Minibinder variants against a YceI family protein

The target is a YceI family protein from Alcaligenaceae, possibly a single domain of it.

Target sequence: MLKRTLAAAFFSVPFALSAATYSSLDSEQSNIQFHYQQMGVKMDGSFSGIEGDIHFDTADASNAKVKLQVKMDSVNTGSEEADSEVVKPEWFNAEAHPNALFTVTSIESKSANEFEVTGLLSIKGHEQEIRFPATVIEAENKATFTGSFSLLRGDYAIGEGVWSTFDMVANDVRVDFTIVATE

Starting binder, 90 residues: MSKEEIKEKYEEFVEELEELYEKYKDTDDDFSDENMYIVREINKFSDENQPALPEIIMKIRLQFAKTVYPNKPEELKERIDELKELVDQI

Modelled complex:
Amino acid sequence: MLKRTLAAAFFSVPFALSAATYSSLDSEQSNIQFHYQQMGVKMDGSFSGIEGDIHFDTADASNAKVKLQVKMDSVNTGSEEADSEVVKPEWFNAEAHPNALFTVTSIESKSANEFEVTGLLSIKGHEQEIRFPATVIEAENKATFTGSFSLLRGDYAIGEGVWSTFDMVANDVRVDFTIVATE
Amino acid sequence: MSKEEIKEKYEEFVEELEELYEKYKDTDDDFSDENMYIVREINKFSDENQPALPEIIMKIRLQFAKTVYPNKPEELKERIDELKELVDQI
């Protein structure tokens, strides 16, 4: 066997990635960040308690199955006072509604790694359809989904009573997500 | 509005909050509507005047934004004391 032929066969065989199927959520690597404005100041928070079911086949992305839940008591704003307030009935009402729920209803491929996602987001028992772009980066046995979308907190009754006007806490909330799935 | 006029207005807000604290300090009564009215006026005033004193007014806004709105008189007292310290720096 020629040294060039063996070397070409050994190194010139491209490392072919098979079509990959991702069927487990990596809760520890997944994160949701949110950005809001309070009294004219930009504020940030995150959720770490992300669980759910995911089935994503890169060769068949439009048939992905995604159901996520976010534990509302996993909120972190960097302030213990704010964290304890935001779970109260006027805000998330986490005792009665311990999880936000997201269910994908459709996925449209825009490119090899860019998708338009439509799904149902339920927070505090209020459900809204949302549509947003998502980017997928694959590395070995992981698919990392990233993107952002905006929501109106008033559509979910987040901040009731004296908080139901938007002059103190703005209605617009930007959400940045990182969802990690493994094979 | 001048720096001195801005300071005087914040001193008036401090007085309004002190009156609210004195009214409720020995009660379990809900004062959130009265507190919210004053805080809304502080926020509106702060937004209008921030270009004139951008650093100190941002500190005032940040202090209120980081603090969960008081549901108890002692929390209101803490907010008043913090506001007074910042107003003294104007």
């Amino acid at each position: 066997m020629l040294k060039r032929t063996l070397a070409a066969a050994f190194f010139s065989v491209p490392f072919a990635l098979s079509a990959a199927t991702y069927s487990s959520l990596d809760s520890e690597q997944s994160n949701i960040q949110f950005h809001y404005q309070q009294m004219g100041v930009k504020m940030d928070g995150s959720f770490s308690g992300i669980e759910g079911d995911i089935h994503f086949d890169t060769a068949d992305a439009s048939n992905a199955k995604v159901k996520l839940q976010v534990k509302m008591d996993s909120v972190n704003t960097g302030s213990e006072e704010a964290d304890s307030e935001v779970v109260k009935p006027e805000w998330f009402n986490a005792e009665a509604h311990p999880n936000a729920l997201f269910t994908v209803t459709s996925i449209e491929s825009k490119s090899a790694n860019e998708f338009e996602v439509t799904g149902l987001l339920s927070i505090k028992g209020h459900e809204q359809e949302i549509r947003f772009p998502a980017t997928v980066i694959e590395a070995e046995n992981k698919a990392t989904f990233t993107g952002s979308f905006s929501l109106l907190r008033g559509d979910y009754a987040i901040g009731e009573g004296v908080w139901s006007t938007f002059d103190m806490v703005a209605n617009d909330v930007r959400v940045d997500f990182t969802i990690v799935a493994t094979e | 509005m001048s720096k001195e006029e801005i300071k005087e207005k914040y001193e008036e807000f401090v007085e309004e909050l002190e009156e609210l604290y004195e009214k409720y300090k020995d009660t379990d009564d809900d004062f959130s509507d009265e507190n919210m009215y004053i805080v809304r006026e502080i926020n509106k005033f702060s937004d209008e005047n921030q270009p004139a004193l951008p650093e100190i007014i941002m500190k005032i806004r940040l202090q209120f934004a980081k603090t969960v709105y008081p549901n108890k008189p002692e929390e209101l007292k803490e907010r008043i004391d913090e506001l007074k310290e910042l107003v003294d720096q104007i």

The target site includes a strand-and-loop segment from Gln38 to Met43, a loop bearing Val162, Trp163, Thr165, Asp167 and Met168, and a helix with Glu81, Ala82 and Glu85. The binder meets it through helices 2 and 3. All structures and outcomes here are model predictions, and experiments might show something different. Each trial mutates the reference, the best design so far, and is compared with it.

Trial 1. Q: What do p.Met36Phe in helix 2 and p.Ala65Val in helix 3 do to the starting binder? A: The pair comes out ahead in the prediction and becomes the reference. Binder Phe36 keeps methionine's contacts with target Val162, Trp163 and Met168. Binder Val65 loses alanine's backbone hydrogen bond to target Gln38, but extends its packing from Gln38 and Val41 to Met39 and Met43. Fuller hydrophobic contact probably helps, though neither mutation is tested alone.

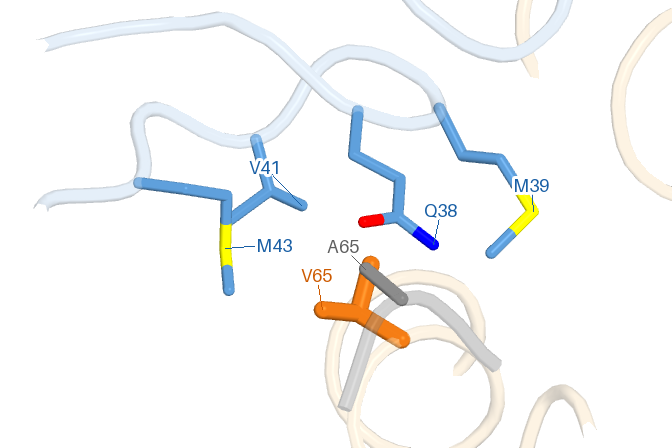
Binder p.Ala65Val, old side chain gray and new orange, with target Gln38, Met39, Val41 and Met43 in blue. The close-ups each come from a single predicted structure, whose polar contacts are dashed; the text follows the consensus of the predictions, so the two can differ.

Trial 2. Q: What follows from p.Tyr37His in helix 2 and p.Arg61Pro in helix 3? A: The variant greatly underperforms in silico. In the reference, Tyr37 grazes target Val162 and Arg61 hydrogen-bonds to the backbone of target Met39. The variant cannot be placed reliably on the target. Proline cannot donate that bond and may also distort the helix.

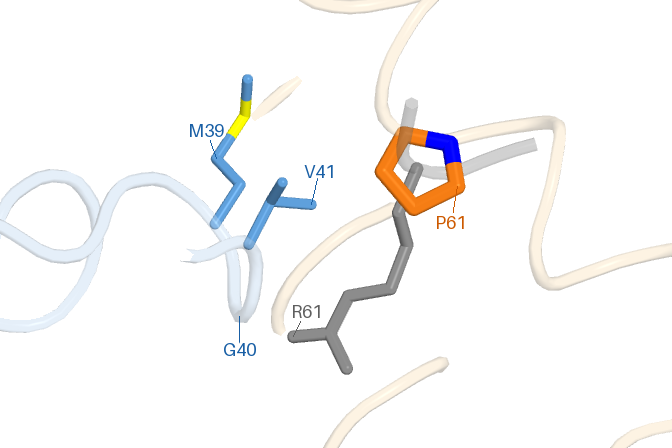
Binder p.Arg61Pro, overlaid on the reference pose, with target Met39, Gly40 and Val41.

Trial 3. Q: What if p.Arg61Pro is paired with p.Phe64Ile, also in helix 3? A: This is expected to be a far weaker binder. Both original residues contact target Met39, and no dependable model shows where their replacements lie. The proline shared with trial 2 is the likelier cause, but isoleucine may contribute.

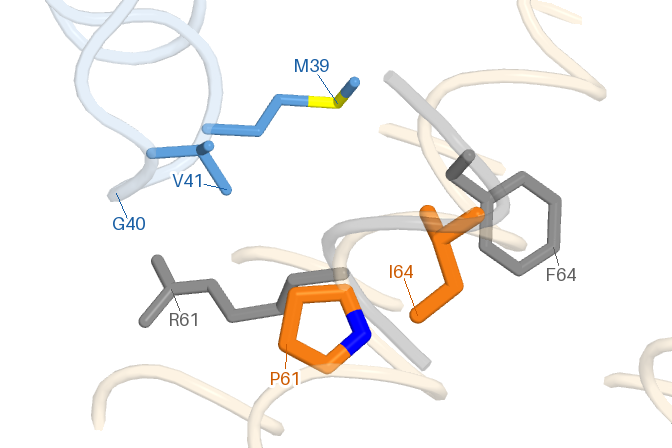
Binder p.Arg61Pro and p.Phe64Ile, overlaid on the reference pose, with target Met39, Gly40 and Val41.

Trial 4. Q: How do p.Arg40Met in helix 2 and p.Thr67Tyr in helix 3 fare? A: They are expected to reduce affinity sharply. Binder Arg40 forms a hydrogen bond to target Thr165, a salt bridge with Asp167 and a contact with Met168, whereas binder Thr67 only brushes target Glu81. The new binding geometry is uncertain, but uncharged methionine cannot replace that salt bridge.

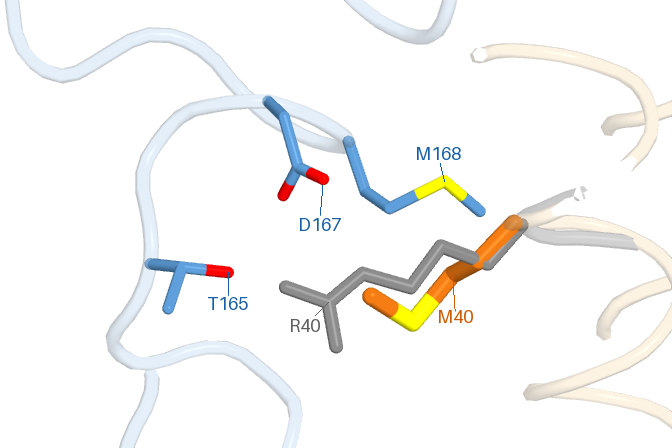
Binder p.Arg40Met, overlaid on the reference pose, with target Thr165, Asp167 and Met168.

Trial 5. Q: What about p.Asn43Tyr in helix 2 with p.Val65Leu in helix 3? A: The prediction puts this pair far behind. Binder Asn43 lies against target Met39 and Met168 and hydrogen-bonds to the Asp167 backbone, while binder Val65 nestles against the target's strand-and-loop segment. Larger side chains may crowd these spots, though there is no trustworthy structure to confirm it.

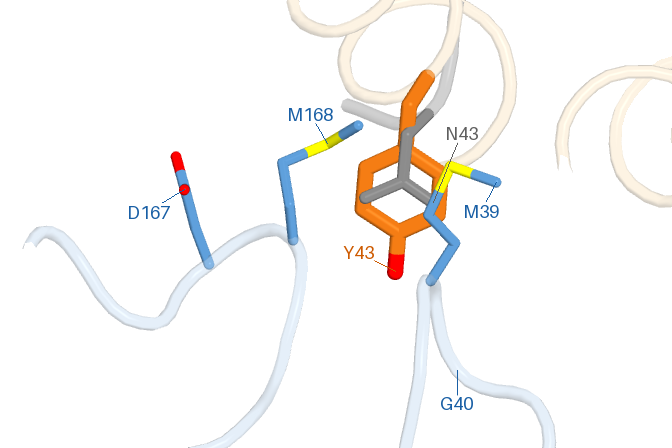
Binder p.Asn43Tyr with target Met39, Gly40, Asp167 and Met168.

Trial 6. Q: What happens with p.Val39Leu and p.Arg40Ile, neighbors in helix 2? A: A much weaker binder is expected. Binder Val39 only skims target Met39 and Met168 in the reference, and the variant's placement is unresolved. As in trial 4, removing the positive charge facing target Asp167 is a plausible cause.

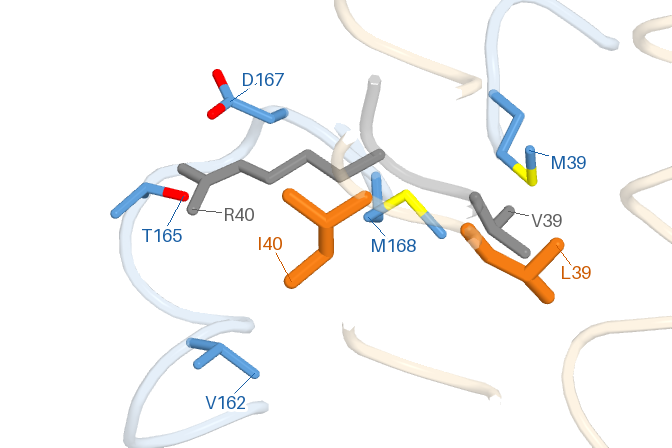
Binder p.Arg40Ile and p.Val39Leu with target Met39, Val162, Thr165, Asp167 and Met168.

Trial 7. Q: How do p.Phe64Leu in helix 3 and p.Glu75Arg in helix 4 fare? A: They outperform the reference by a wide margin in silico, and both are kept. Binder Leu64 touches target Met39 more lightly than phenylalanine does. Binder Arg75 turns a like-charge encounter with target Glu81 into a salt bridge, and binder Arg79 forms another. Binder Tyr69 gains a hydrogen bond to target Gln38 and contact with Ala82, while binder Asn43 loses its bond to target Asp167. Better charge matching, reduced bulk or both could explain the gain.

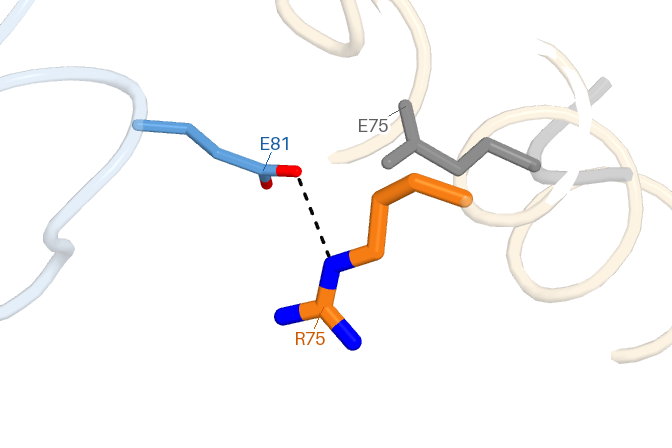
Binder p.Glu75Arg with target Glu81.

Trial 8. Q: What do p.Tyr37Glu in helix 2 and the reversal p.Arg75Glu in helix 4 do? A: The variant comes out about level in the prediction, so the reference stays. Binder position 37 loses its packing against target Val162, and position 75 its salt bridge with target Glu81. Neither contact appears essential, which suggests that Leu64 matters in trial 7, although the two mutations here could offset each other.

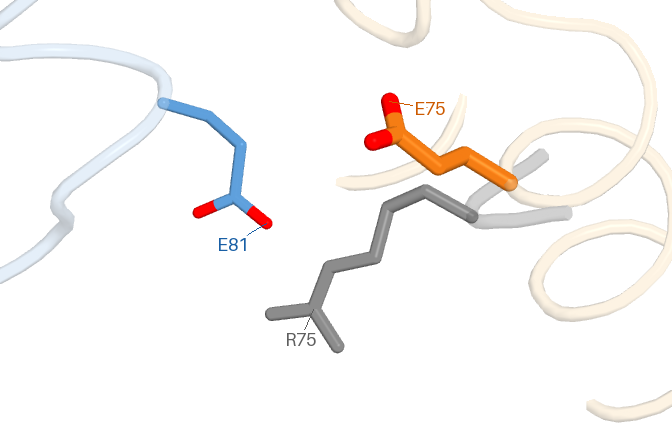
Binder p.Arg75Glu with target Glu81.

Trial 9. Q: What follows from p.Phe36Met in helix 2 and p.Arg61Asn in helix 3? A: Affinity is expected to fall steeply. Binder Met36 keeps target Trp163 but loses Val162 and Met168, while binder Asn61 preserves the bond to the target Met39 backbone. Elsewhere, binder Val68 and Arg79 lose target Trp163 and Glu81, respectively, and binder Arg40 gains a bond to the target Val162 backbone. Thinner coverage of the hydrophobic loop may be responsible, but Asn61 cannot be excluded.

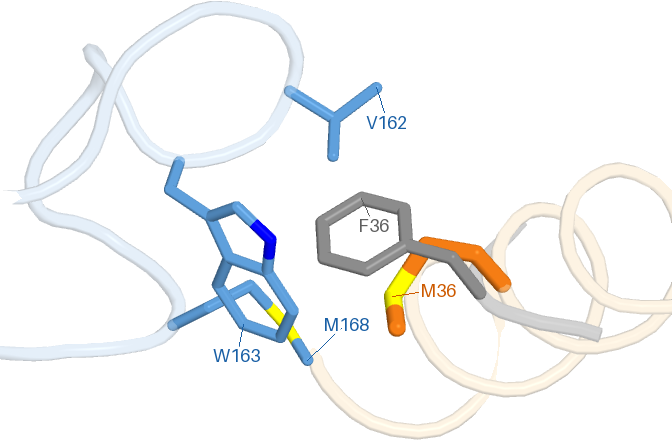
Binder p.Phe36Met with target Val162, Trp163 and Met168.

Trial 10. Q: What about p.Leu64Val and p.Tyr69Met, both in helix 3? A: The pair underperforms in silico. Binder Val64, like leucine, only grazes target Met39. Binder Tyr69 hydrogen-bonds to target Gln38 and rests against it, Ala82, Glu85 and Trp163, of which methionine keeps only Glu85. Losing the ring and hydroxyl probably outweighs a new contact between binder Val39 and target Met168.

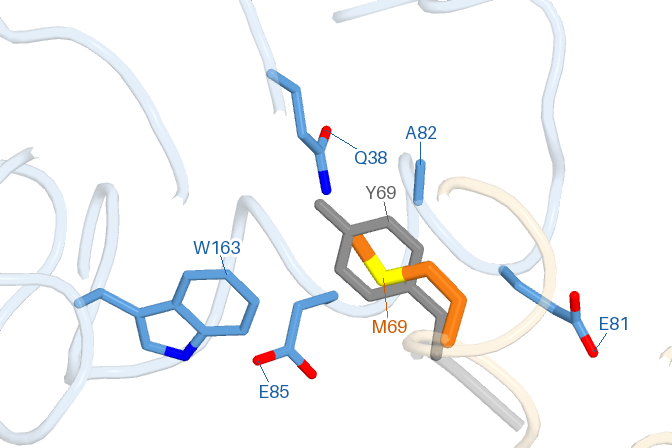
Binder p.Tyr69Met with target Gln38, Glu81, Ala82, Glu85 and Trp163.

Trial 11. Q: What happens with p.Leu62Gln in helix 3 and p.Asn71Lys in the following loop? A: Together they are expected to enhance affinity, and both join the reference. Binder Gln62 keeps leucine's contact with target Val41. Where asparagine has no lasting contact, binder Lys71 forms a salt bridge with target Glu85, though it also approaches the like charge of target Lys88. The attraction plausibly dominates, but Gln62 may share the credit.

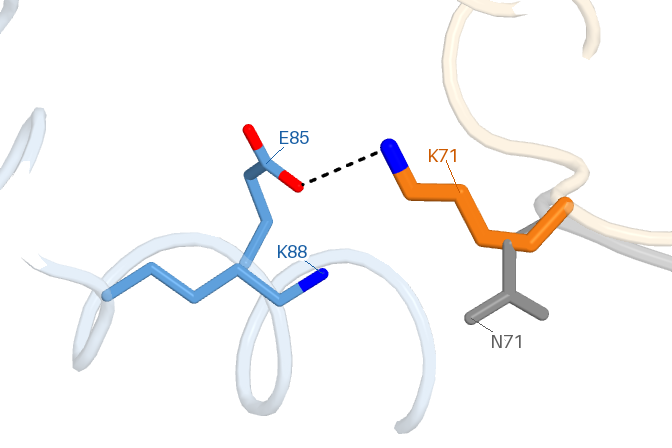
Binder p.Asn71Lys with target Glu85 and Lys88.

Trial 12. Q: How do p.Asn43Gln in helix 2 and p.Gln62Ser in helix 3 fare? A: They come out behind in the prediction. In this reference, binder Asn43 again hydrogen-bonds to the target Asp167 backbone. Glutamine keeps the packing against target Met39 and Met168 but loses that bond, perhaps because its amide reaches too far. The short binder Ser62 also scarcely reaches target Val41.

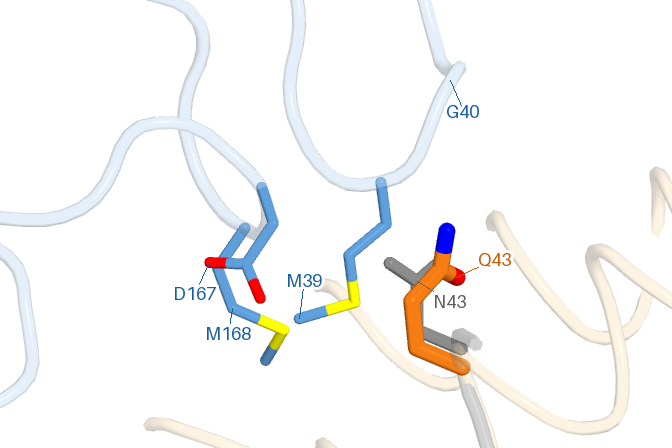
Binder p.Asn43Gln with target Met39, Gly40, Asp167 and Met168.

Trial 13. Q: What do p.Arg40Asn and p.Asn43Met do in helix 2? A: The result is expected to be a far weaker binder. Both positions lose their links to target Asp167 and Met168: binder Asn40 merely brushes target Met39, and binder Met43 lies against target Met39 and Val41. The binder shifts, its Phe36 leaving target Val162 and Trp163 as its Arg61 and Gln62 gain contacts along target Val41 to Met43. The original polar pair thus seems to hold helix 2 in place.

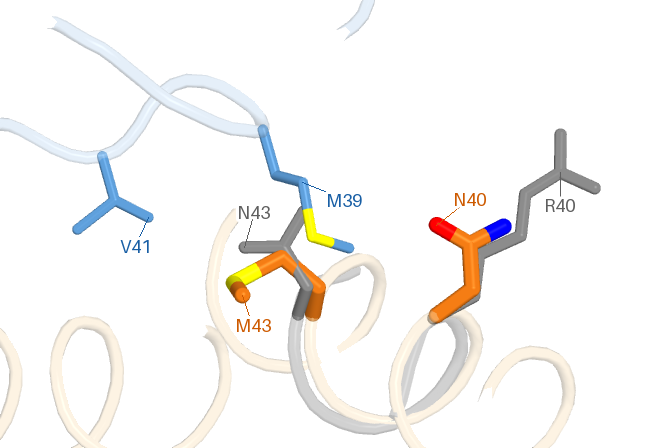
Binder p.Asn43Met and p.Arg40Asn with target Met39 and Val41, the reference overlaid on the new pose.

Trial 14. Q: What about p.Asp33Trp in helix 2 with p.Met58Asp in helix 3? A: This pair is expected to reduce affinity. Binder Trp33 makes fuller contact with target Val162 than aspartate does, but binder Asp58 gives up methionine's light touch on target Gly40 and Val41. Binder Tyr69 also loses target Ala82. These modest changes do not clearly explain the result.

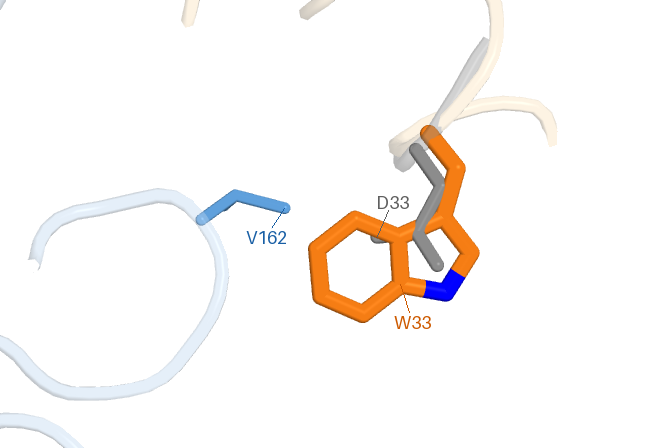
Binder p.Asp33Trp with target Val162.

Trial 15. Q: What follows from p.Val65Ala and p.Tyr69Trp in helix 3? A: In silico, the variant underperforms. Binder Ala65 regains its backbone hydrogen bond to target Gln38 but loses Met39, Val41 and Met43. Binder Trp69 adds target Glu81 and Trp91 while giving up Gln38, hydrogen bond included. The larger ring apparently does not make up for these losses.

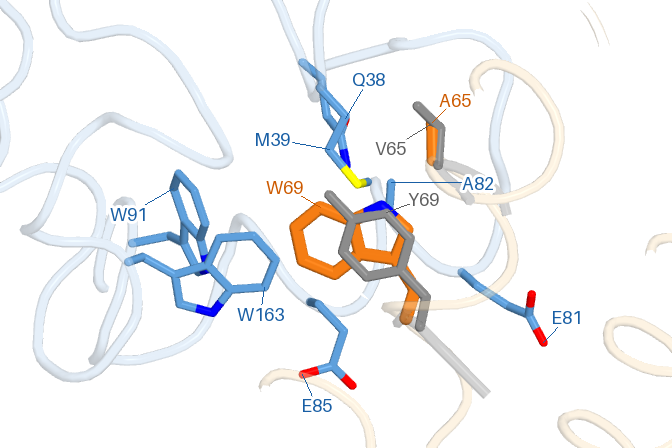
Binder p.Tyr69Trp and p.Val65Ala with target Gln38, Met39, Glu81, Ala82, Glu85, Trp91 and Trp163.

Trial 16. Q: What happens with p.Met58Asn and p.Val65Lys in helix 3? A: They fall far behind in the prediction. Binder Asn58 has no stable contact, and binder Val39 and Arg75 lose packing against target Met39 and Glu81, respectively. Binder Lys65 touches the same target residues as valine, so the cost may come from burying a long, charged side chain among mostly nonpolar neighbors.

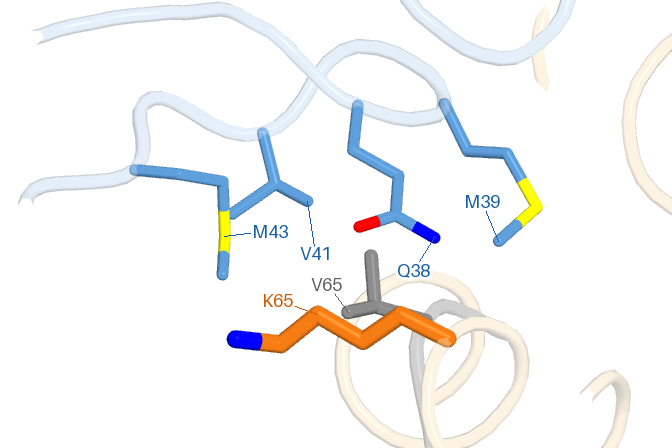
Binder p.Val65Lys with target Gln38, Met39, Val41 and Met43.

Trial 17. Q: How do p.Arg40Pro in helix 2 and p.Leu64Gln in helix 3 fare? A: A large reduction in affinity is expected. Binder Pro40 retains contact with target Met168 but loses the bonds to Thr165 and Asp167, and may strain its helix. Polar Gln64 loosens the binder's packing against target Met39, which could add to the loss.

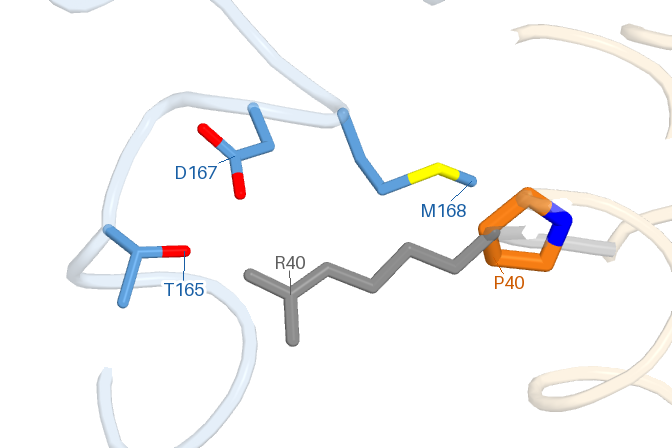
Binder p.Arg40Pro with target Thr165, Asp167 and Met168.

Trial 18. Q: What do p.Arg40Lys and p.Asn43Gly do in helix 2? A: The variant is expected to be a weaker binder. Binder Lys40 keeps the salt bridge with target Asp167 and the Met168 contact, but not the bond to Thr165. Binder Gly43 retains only a faint touch on target Met39, with which binder Arg61 loses its hydrogen bond and Val68 its packing. The preserved charge may explain why the loss is milder than with other Arg40 replacements.

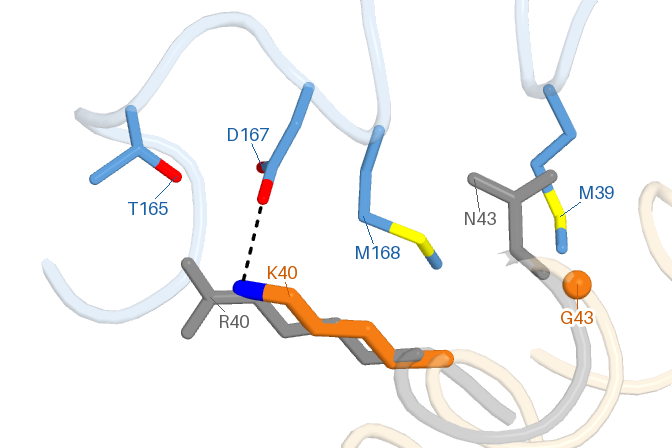
Binder p.Arg40Lys and p.Asn43Gly with target Met39, Thr165, Asp167 and Met168.

The best design is that of trial 11, which comes out far ahead of the start in the prediction and has a confidently modelled interface. It carries p.Met36Phe, p.Leu62Gln, p.Phe64Leu, p.Ala65Val, p.Asn71Lys and p.Glu75Arg.

Final sequence: MSKEEIKEKYEEFVEELEELYEKYKDTDDDFSDENFYIVREINKFSDENQPALPEIIMKIRQQLVKTVYPKKPERLKERIDELKELVDQI

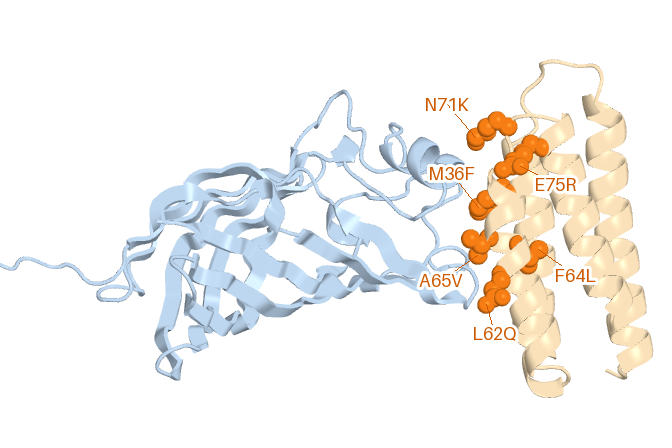
The final complex, target pale blue and binder pale orange, with side chains that differ from the start as orange spheres.

Because mutations come in pairs, preferences at single positions are inferences. On binder helix 2, the predictions favor aromatic Phe36 against target Val162, Trp163 and Met168, positive Arg40 facing target Thr165 and Asp167, and the short amide of Asn43 beside the target Asp167 backbone.

On helix 3, they favor a hydrogen-bond donor at 61, as arginine provides, and leucine at 64, both facing target Met39. Compact, nonpolar Val65 suits the target patch around Val41, and Tyr69 combines ring packing with a bond to target Gln38. Binder Lys71, Arg75 and Arg79 complement target Glu85 and Glu81, although Arg75 appears dispensable. The predictions disfavor proline in these helices, loss of charge at binder position 40, longer side chains or glycine at 43, and lysine at 65.